# Side-chain choices for an antibody Fv against GrpE

The target was protein GrpE from Candidatus Berkelbacteria.

Target sequence: MKKIVKKKVKKSSKIAELTNLVKIKQAELINLQNRFEAQKKSLFLYANENLILDILPILDNFKRSTEHLPKELENDNWAKGINLIEKQLEEMLKNNGLERIIVEIGNEFDPNLHDAIEGEGEKINEIVLDGYKLNSKVIRPAKVKVN

Starting Fv: VH: EVQLQESGPSLVKPSQTLSLTCSVTGDSITRGAWSWIRKFPGNKLEYMGYIDSSGKTFYHPSLKSRISITRDTSKNQHYLQLSSVTTEDTATYYCANQQYDYWGEGTLVTVSA VL: DIVLTQSPATLSVTPGDSVSLSCRASQSVDNRLHWYQQKSHESPRLLIKYADELESGIPSRFSGSGSGTDFTLSINSVETEDFGMYFCQQWRGRRLTFGGGTKLEIK

In silico complex, binder last:
Amino acid sequence: MKKIVKKKVKKSSKIAELTNLVKIKQAELINLQNRFEAQKKSLFLYANENLILDILPILDNFKRSTEHLPKELENDNWAKGINLIEKQLEEMLKNNGLERIIVEIGNEFDPNLHDAIEGEGEKINEIVLDGYKLNSKVIRPAKVKVN
Amino acid sequence: EVQLQESGPSLVKPSQTLSLTCSVTGDSITRGAWSWIRKFPGNKLEYMGYIDSSGKTFYHPSLKSRISITRDTSKNQHYLQLSSVTTEDTATYYCANQQYDYWGEGTLVTVSA
Amino acid sequence: DIVLTQSPATLSVTPGDSVSLSCRASQSVDNRLHWYQQKSHESPRLLIKYADELESGIPSRFSGSGSGTDFTLSINSVETEDFGMYFCQQWRGRRLTFGGGTKLEIK
């Protein structure tokens, strides 16, 4: 009697154990597949991040140049050509998911979007460097001065 | 993908300085701000301070006399030092990025004689 | 400091229930409030940004609402993986504070 009962219990317990293991492995496979699809999407969205970051100083320099354009040169063909190149670069970057962080003087400082390089107050009084998002991820915070 | 990892001693004696390292991979610590947060027994979270992309720091006023956050950009690491610790500084310490969408695993530091 | 008061402290529910968690600020924080989930032995996980913006990769059963001083995190049809601690965080200015948390547990 003990031998038969032990053998039946061992066999039944093994079937239950293997059935549960199959269910666990099926859940693990689904979770792995979901993680893999999420990783592929992230790679698609952010593969160009380092290249874009290396380009941003060039865009910054174009913006500095157009900000200092004398009024008597506003209709100059050379100056217009530079502005067109800047706009082409901005549009190309936008088409790759780049967005400028919008900052206005008097706006409240947001530590998620801004770095305060000077001042201790809570309101922005100067924009030192534009910040950017790539597909909603902040890749460079705006550098600002606060009051 | 950004990853953060805290490291340092798990046991510190009262009156000593607690020193922790946050190692960052997948992003440069010069591109944004990096924060330290701690969780006390009983699930209370406390923001401690941050170091910004230029190396300027901001500390919670309650800790200002005891806290120091520094960085080494060549190692892509930032550091927390908390001086004159007491048993009330026992907590799990986390580092996080500027947007708080990436956190380290946390490291438990016990302050005990 | 801006004090964040979360209620209830503990919420016991059955999977499939819909729930709401409250966070009340001692003064206005506009929409500058994040919600986090923290499961046992894990790091905090960002769920909701700016009171109502769902973080990428977070299931759509999570949503946030509110502004100023009163904020709500809603979970439509709680799943077994949702049990754990939930924290709100305000970040108006540079002095960030957290709420005391709400524990969501199985009934």

None of these binders was made or tested, so all structures and binding effects below are computed predictions.

## The loop around Asp110 and its neighbouring strand

The first variant carried H:Tyr100Phe/L:Arg32Leu/L:Tyr50Val and was predicted to bind far worse than its parent, the best design so far. (H: and L: mark the binder's heavy and light chains, each numbered sequentially; unprefixed residues are the target's.)

H:Tyr100 had only grazed Asn112. L:Arg32, however, had hydrogen-bonded to the backbone of Glu108 and Phe109 while resting against Glu108 and Asp110, and L:Tyr50 had hydrogen-bonded to Asp110. The variant could not be placed reliably on the target. Stripping hydrogen-bond donors from beside an acidic loop was a likely cause, though no single replacement could be blamed.

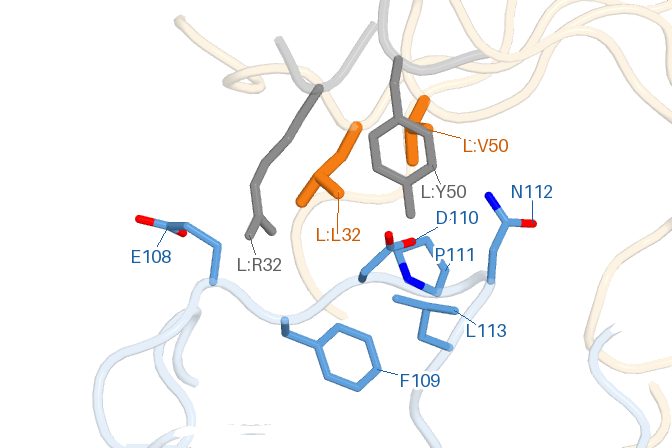
L:Arg32Leu and L:Tyr50Val beside Glu108 through Leu113, with old side chains gray, new ones orange and target residues blue. Each close-up shows one of several predicted models, with close polar atoms joined by dashes; a bond that most other predictions lack is treated as absent in the text.

When H:Ser53Gly/H:Gln98Asp/L:Gly93Asp was introduced, predicted binding weakened sharply. H:Ser53 and H:Gln98 had hydrogen-bonded to Asp115, and the glutamine also to the backbone of Pro111 and His114. L:Gly93 had lain near Phe109, Pro111 and Glu122. No dependable pose emerged, plausibly because donors were lost while negative charges arrived near Asp115 and Glu122.

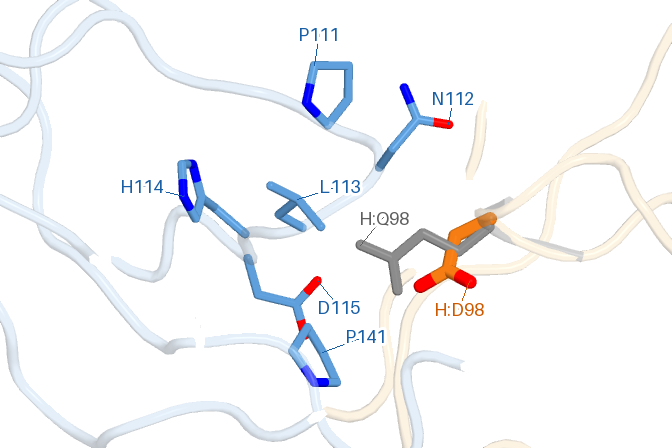
H:Gln98Asp laid onto the parent's pose, near Pro111, His114, Asp115 and Pro141.

Per the model, binding after L:Arg32Tyr alone moved downward. The variant's placement was uncertain, so its contacts could not be read. A neutral, rigid ring probably substituted poorly for a flexible cation that had reached the Glu108 and Phe109 backbone between acidic side chains.

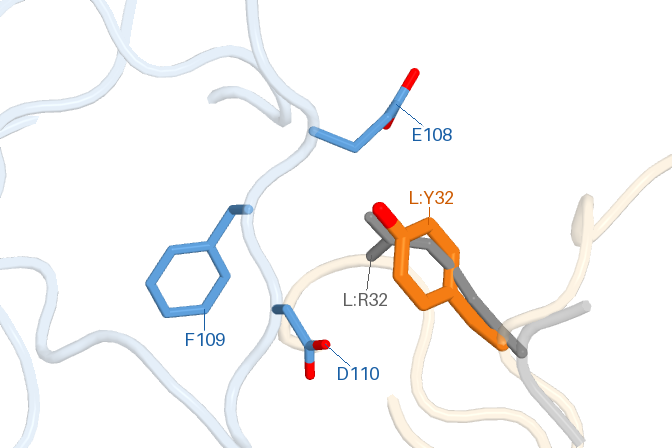
L:Arg32Tyr next to Glu108, Phe109 and Asp110.

Carrying L:Tyr50Asn, the binder formed a much weaker predicted interaction than the parent. The tyrosine, in CDR-L2, had both leaned on Asp110 and hydrogen-bonded to it. Asparagine can donate hydrogen bonds too, but was presumably too short for either job. There was no trustworthy pose to confirm this.

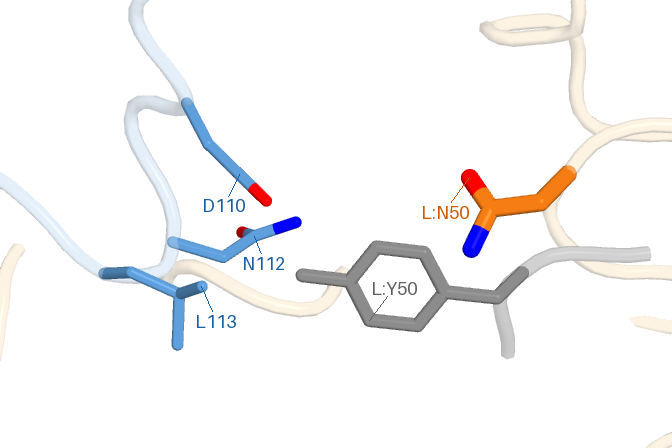
L:Tyr50Asn with Asp110, Asn112 and Leu113.

In CDR-H2, H:Tyr50Phe lowered predicted binding. The tyrosine had only brushed Phe109, and the variant had no well-defined pose, so the contacts did not explain why losing the hydroxyl mattered.

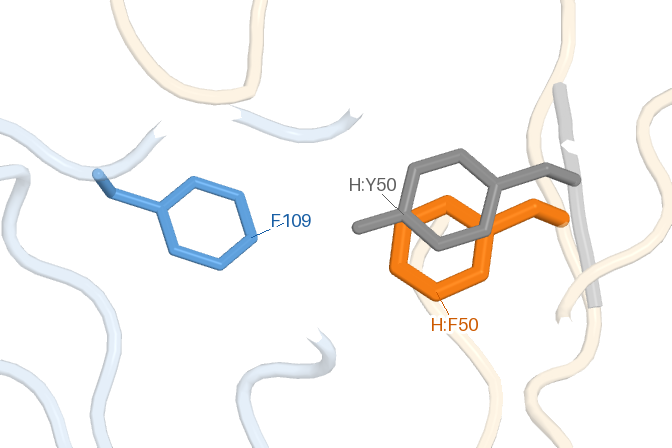
H:Tyr50Phe beside Phe109.

## The Val138 to Pro141 patch and nearby sites

The binder with H:Gly32Phe outperformed the parent in predicted binding. This CDR-H1 glycine had scarcely reached Pro141, whereas phenylalanine lay against Val138, Ile139 and Pro141. Covering that nonpolar patch with an aromatic ring was the likely benefit. Elsewhere, H:Ser53 gained a hydrogen bond to Lys143, while those from H:Arg31 to Asn50 and from L:Arg94 to the Gly119 backbone disappeared. This variant became the parent.

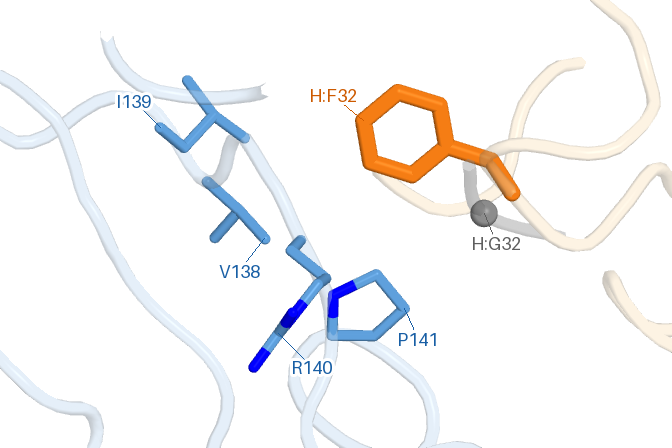
H:Gly32Phe with Val138, Ile139, Arg140 and Pro141.

Once H:Ser53His/H:Gln98Val/L:Arg94Ile was introduced, computed binding weakened greatly. In the parent, H:Ser53 had bonded to Asp115 and Lys143, H:Gln98 to Asp115 and the Pro111 and His114 backbone, and L:Arg94 had rested on Phe109. The variant found no convincing placement. Valine's side chain cannot make glutamine's hydrogen bonds, but the bulkier histidine or the loss of arginine may also have contributed.

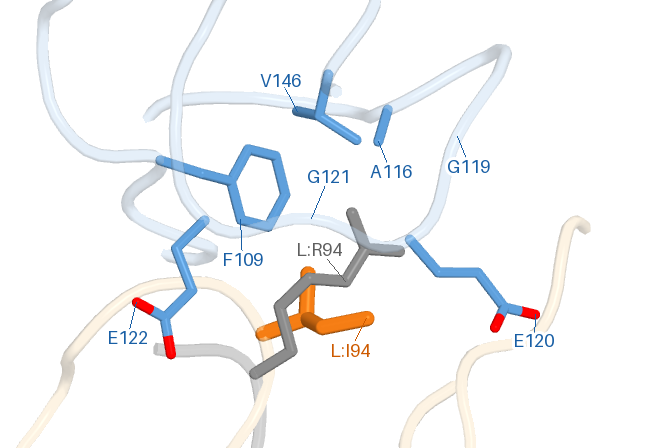
L:Arg94Ile near Phe109 and Gly119 through Glu122.

In the model, H:Gln99Trp sent binding steeply downward. Like the CDR-H3 glutamine, tryptophan hydrogen-bonded to the Asn112 backbone and touched Val138, and it added packing against Asn112, as did L:Tyr50. However, H:Phe32 lost contact with Val138, and L:Arg32 lost its hold on Glu108. The large ring seemingly kept its own contacts at the expense of others.

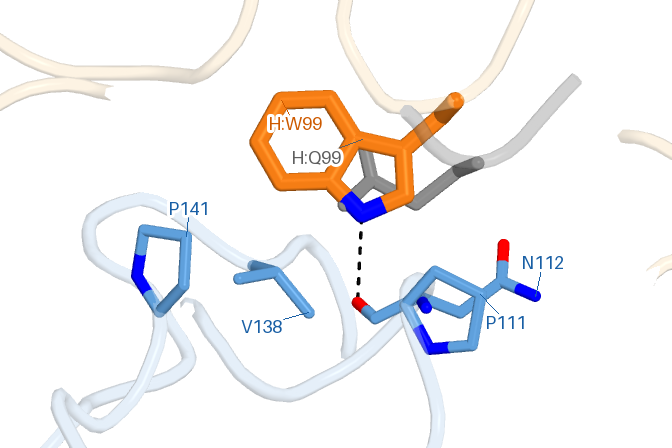
H:Gln99Trp among Pro111, Asn112, Val138 and Pro141.

## The acidic rim and the surface around Pro111

With L:Arg92Lys, the predicted interaction roughly matched the parent's, and the replacement was not kept. Arginine had packed against Glu108 and formed a salt bridge with it, while lysine hardly reached it. L:Arg32 picked up a salt bridge to Glu108 and L:Arg94 a hydrogen bond to the Gly121 backbone, which may have compensated.

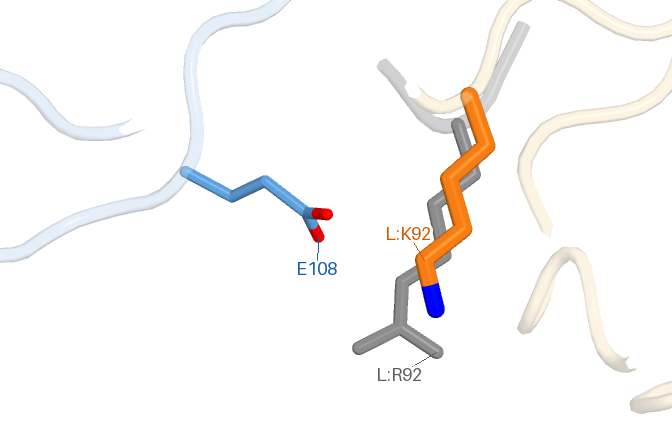
L:Arg92Lys beside Glu108.

H:Tyr50Arg raised predicted binding. Where tyrosine had merely skimmed Phe109, arginine packed against Phe109 and Pro111 and hydrogen-bonded to the backbone of Pro111 and His114. A long side chain tipped with donors appeared to suit these carbonyls, to which phenylalanine could have offered no hydrogen bond.

H:Asp52 also gained a bond to the Ala116 backbone, although it now sat against the like-charged Asp115. The bonds from H:Ser53 to Lys143 and from H:Gln98 to Asp115 were lost, along with L:Arg32's packing against Glu108. H:Arg50 joined H:Phe32 in the parent.

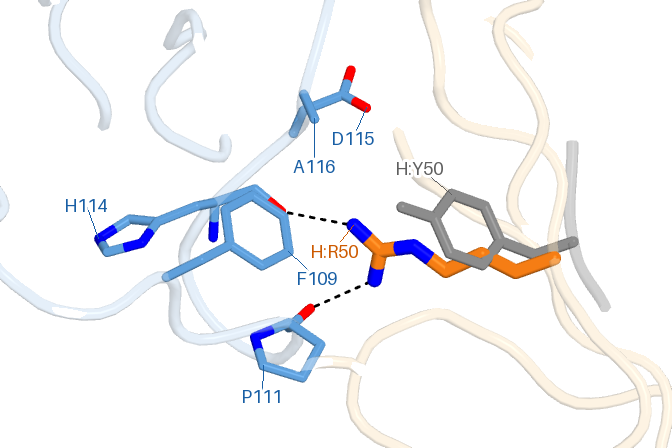
H:Tyr50Arg with Phe109, Pro111, His114, Asp115 and Ala116.

The variant bearing H:Arg50Leu/L:His34Asn/L:Arg94Lys fell far short of that parent in predicted binding. Leucine could not supply H:Arg50's bonds to the target backbone. L:His34 had hydrogen-bonded to Asn112, and L:Arg94 had lain against Phe109 and Glu122 while bonding to Glu122 and the Gly121 backbone. Even the conservative-looking replacements thus altered working residues, and with the pose unresolved their effects could not be separated.

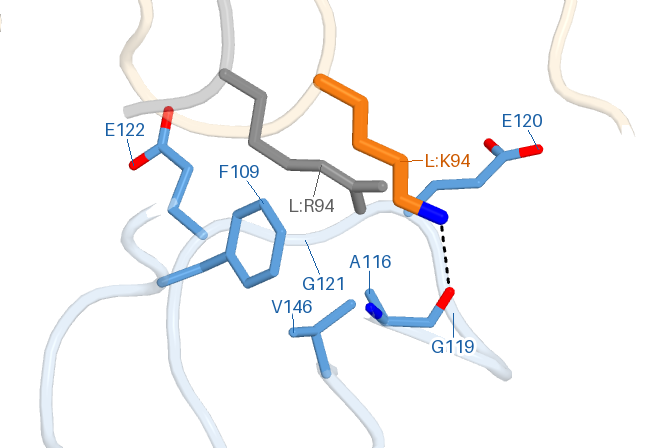
L:Arg94Lys near Phe109, Gly121 and Glu122.

When L:Gly93Lys was introduced, predicted binding stayed about the same, and the parent was retained. Lysine packed against Glu122, which glycine had barely approached, but formed no salt bridge. H:Phe58 gained packing and H:Lys64 a salt bridge at Glu120, while H:Lys56 lost contact with Gly119. The new contacts brought no clear net benefit.

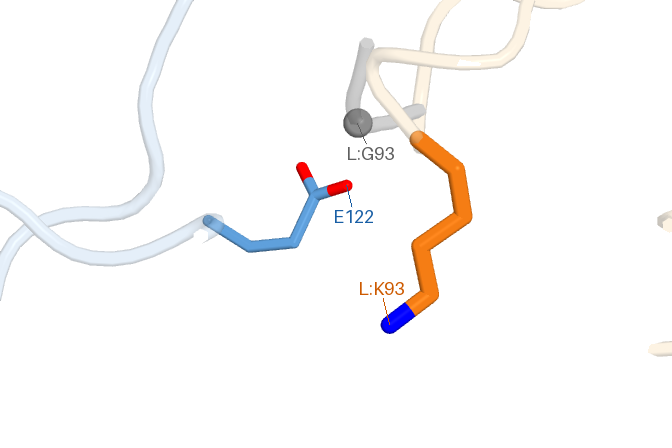
L:Gly93Lys beside Glu122.

Per the model, L:Asp30Lys/L:Trp91Asn/L:Gly93Lys moved binding upward, and all three were carried forward. L:Asp30 had lacked a stable contact in the parent and had sat near the like-charged Glu108 in the starting design. Lysine formed a salt bridge with that glutamate. L:Asn91 preserved tryptophan's hydrogen bond to Asp110 and its contact with Pro111, and it hydrogen-bonded to Asn112 where the ring had only packed. L:Lys93 again lay against Glu122.

Among other shifts, H:Gln98 regained its bond to Asp115, and L:Arg94 its bond to the Gly119 backbone. Since L:Gly93Lys alone had been neutral, the gain probably came from the other replacements or from the combination.

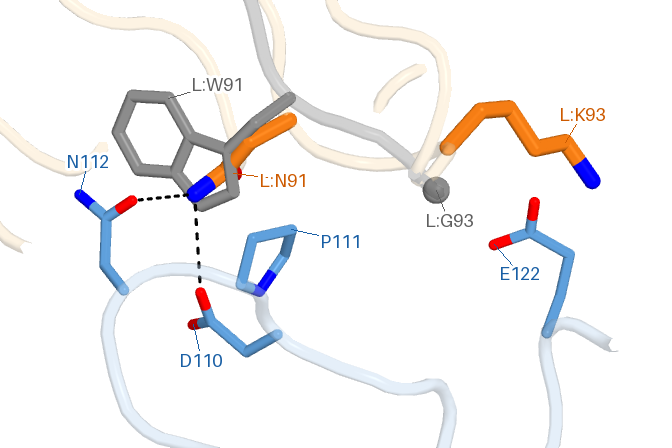
L:Trp91Asn and L:Gly93Lys with Asp110, Pro111, Asn112 and Glu122.

## The Pro111 to Asp115 stretch and its surroundings

Carrying L:Leu96Gly, the binder had a far weaker modelled interaction than the parent. This CDR-L3 leucine had touched Pro111 only lightly, and glycine made no lasting contact. Although H:Gln98 and H:Gln99 gained contacts around Pro111 and Asn112, H:Phe32 came off Val138 and Ile139, and H:Arg50 lost its bond to the Pro111 backbone. The leucine may have braced the junction of the heavy and light chains, positioning the residues that met the target.

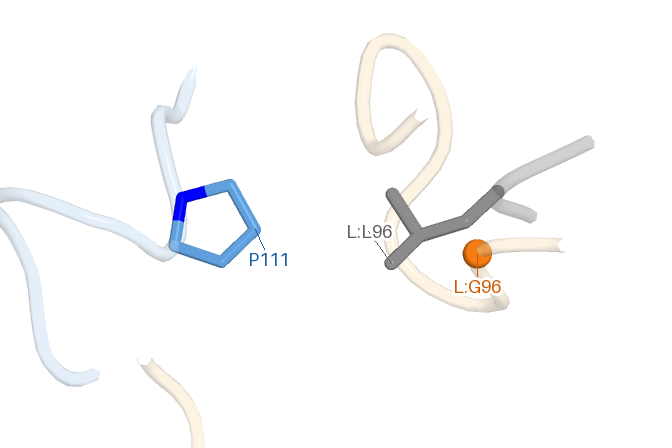
L:Leu96Gly near Pro111.

H:Ser54Gly/H:Gln98Leu/L:Arg92Ser lowered predicted binding. H:Gly54 gave up only a faint contact with Ile117. H:Leu98 just grazed Asn112, without glutamine's bonds to Pro111, His114 and Asp115, and L:Ser92 lacked arginine's salt bridge to Glu108. H:Gln99 switched to the Pro111 and His114 backbone, abandoning its bond to Asn112 and its contact with Val138. That looked like incomplete compensation for the lost polar contacts.

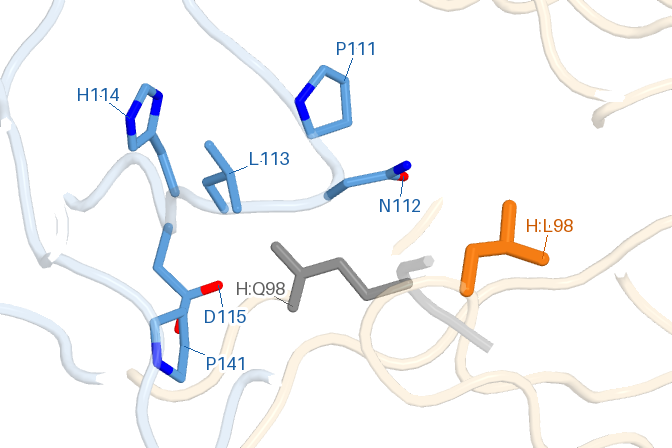
H:Gln98Leu beside Pro111, Asn112, His114 and Asp115.

The binder with H:Arg31Leu/H:Phe58Arg/H:Gln98Leu underperformed the parent in predicted binding. H:Arg31 had formed a salt bridge with Glu49 and a hydrogen bond to the Ile139 backbone, whereas leucine only skirted Pro141. H:Arg58 turned a marginal contact with Glu120 into a salt bridge. H:Leu98 again lost glutamine's bonds, and H:Gln99 shifted as before. The repeated pattern cast suspicion on H:Gln98Leu, but it was never tried alone, and any benefit of H:Arg58 remained unknown.

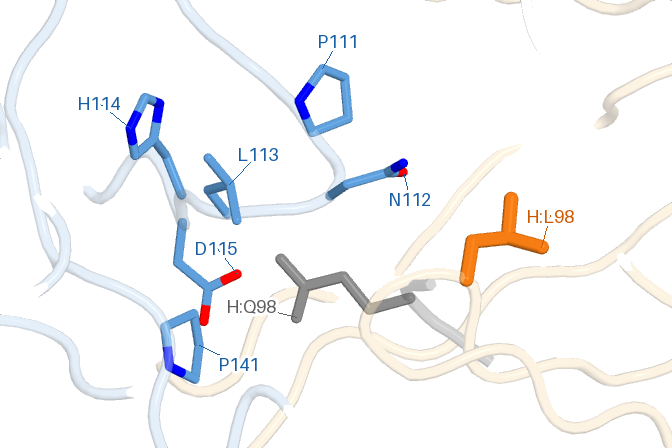
H:Gln98Leu with Pro111 through Asp115 and Pro141.

## The whole interface

The best design carried H:Gly32Phe/H:Tyr50Arg/L:Asp30Lys/L:Trp91Asn/L:Gly93Lys and was predicted to bind far better than the starting Fv, with a confidently modelled interface.

Its sequence: VH: EVQLQESGPSLVKPSQTLSLTCSVTGDSITRFAWSWIRKFPGNKLEYMGRIDSSGKTFYHPSLKSRISITRDTSKNQHYLQLSSVTTEDTATYYCANQQYDYWGEGTLVTVSA VL: DIVLTQSPATLSVTPGDSVSLSCRASQSVKNRLHWYQQKSHESPRLLIKYADELESGIPSRFSGSGSGTDFTLSINSVETEDFGMYFCQQNRKRRLTFGGGTKLEIK

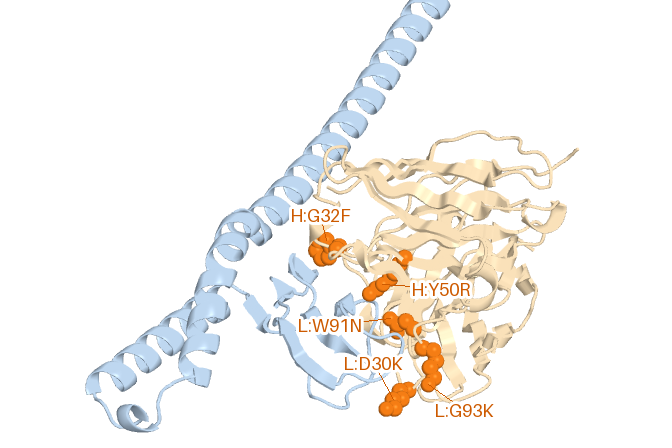
The final complex, with the target pale blue, the binder pale orange and side chains that differ from the start as orange spheres.

The predictions favored hydrogen-bond donors with enough reach for the target's Glu108 to Asp115 stretch. H:Arg50 and H:Gln98 served Asp115 and the Pro111 and His114 backbone, while L:Arg32, L:Tyr50 and L:Asn91 surrounded Asp110. Beside this polar centre, they favored an aromatic ring at H:32 over Val138, Ile139 and Pro141. Cations lined the acidic rim, with L:Lys30 and L:Arg92 at Glu108, L:Arg94 by Glu122 and H:Arg31 at Glu49, although adding lysine at L:93 did little alone.

The predictions disfavored shortening L:Tyr50 to asparagine, putting tyrosine at L:32 or phenylalanine at H:50, enlarging H:Gln99 to tryptophan, and removing the side chain of L:Leu96 despite its slight contact with the target. Every combination that put an acidic or nonpolar residue at H:98 was also predicted to bind worse, making glutamine the safer choice there.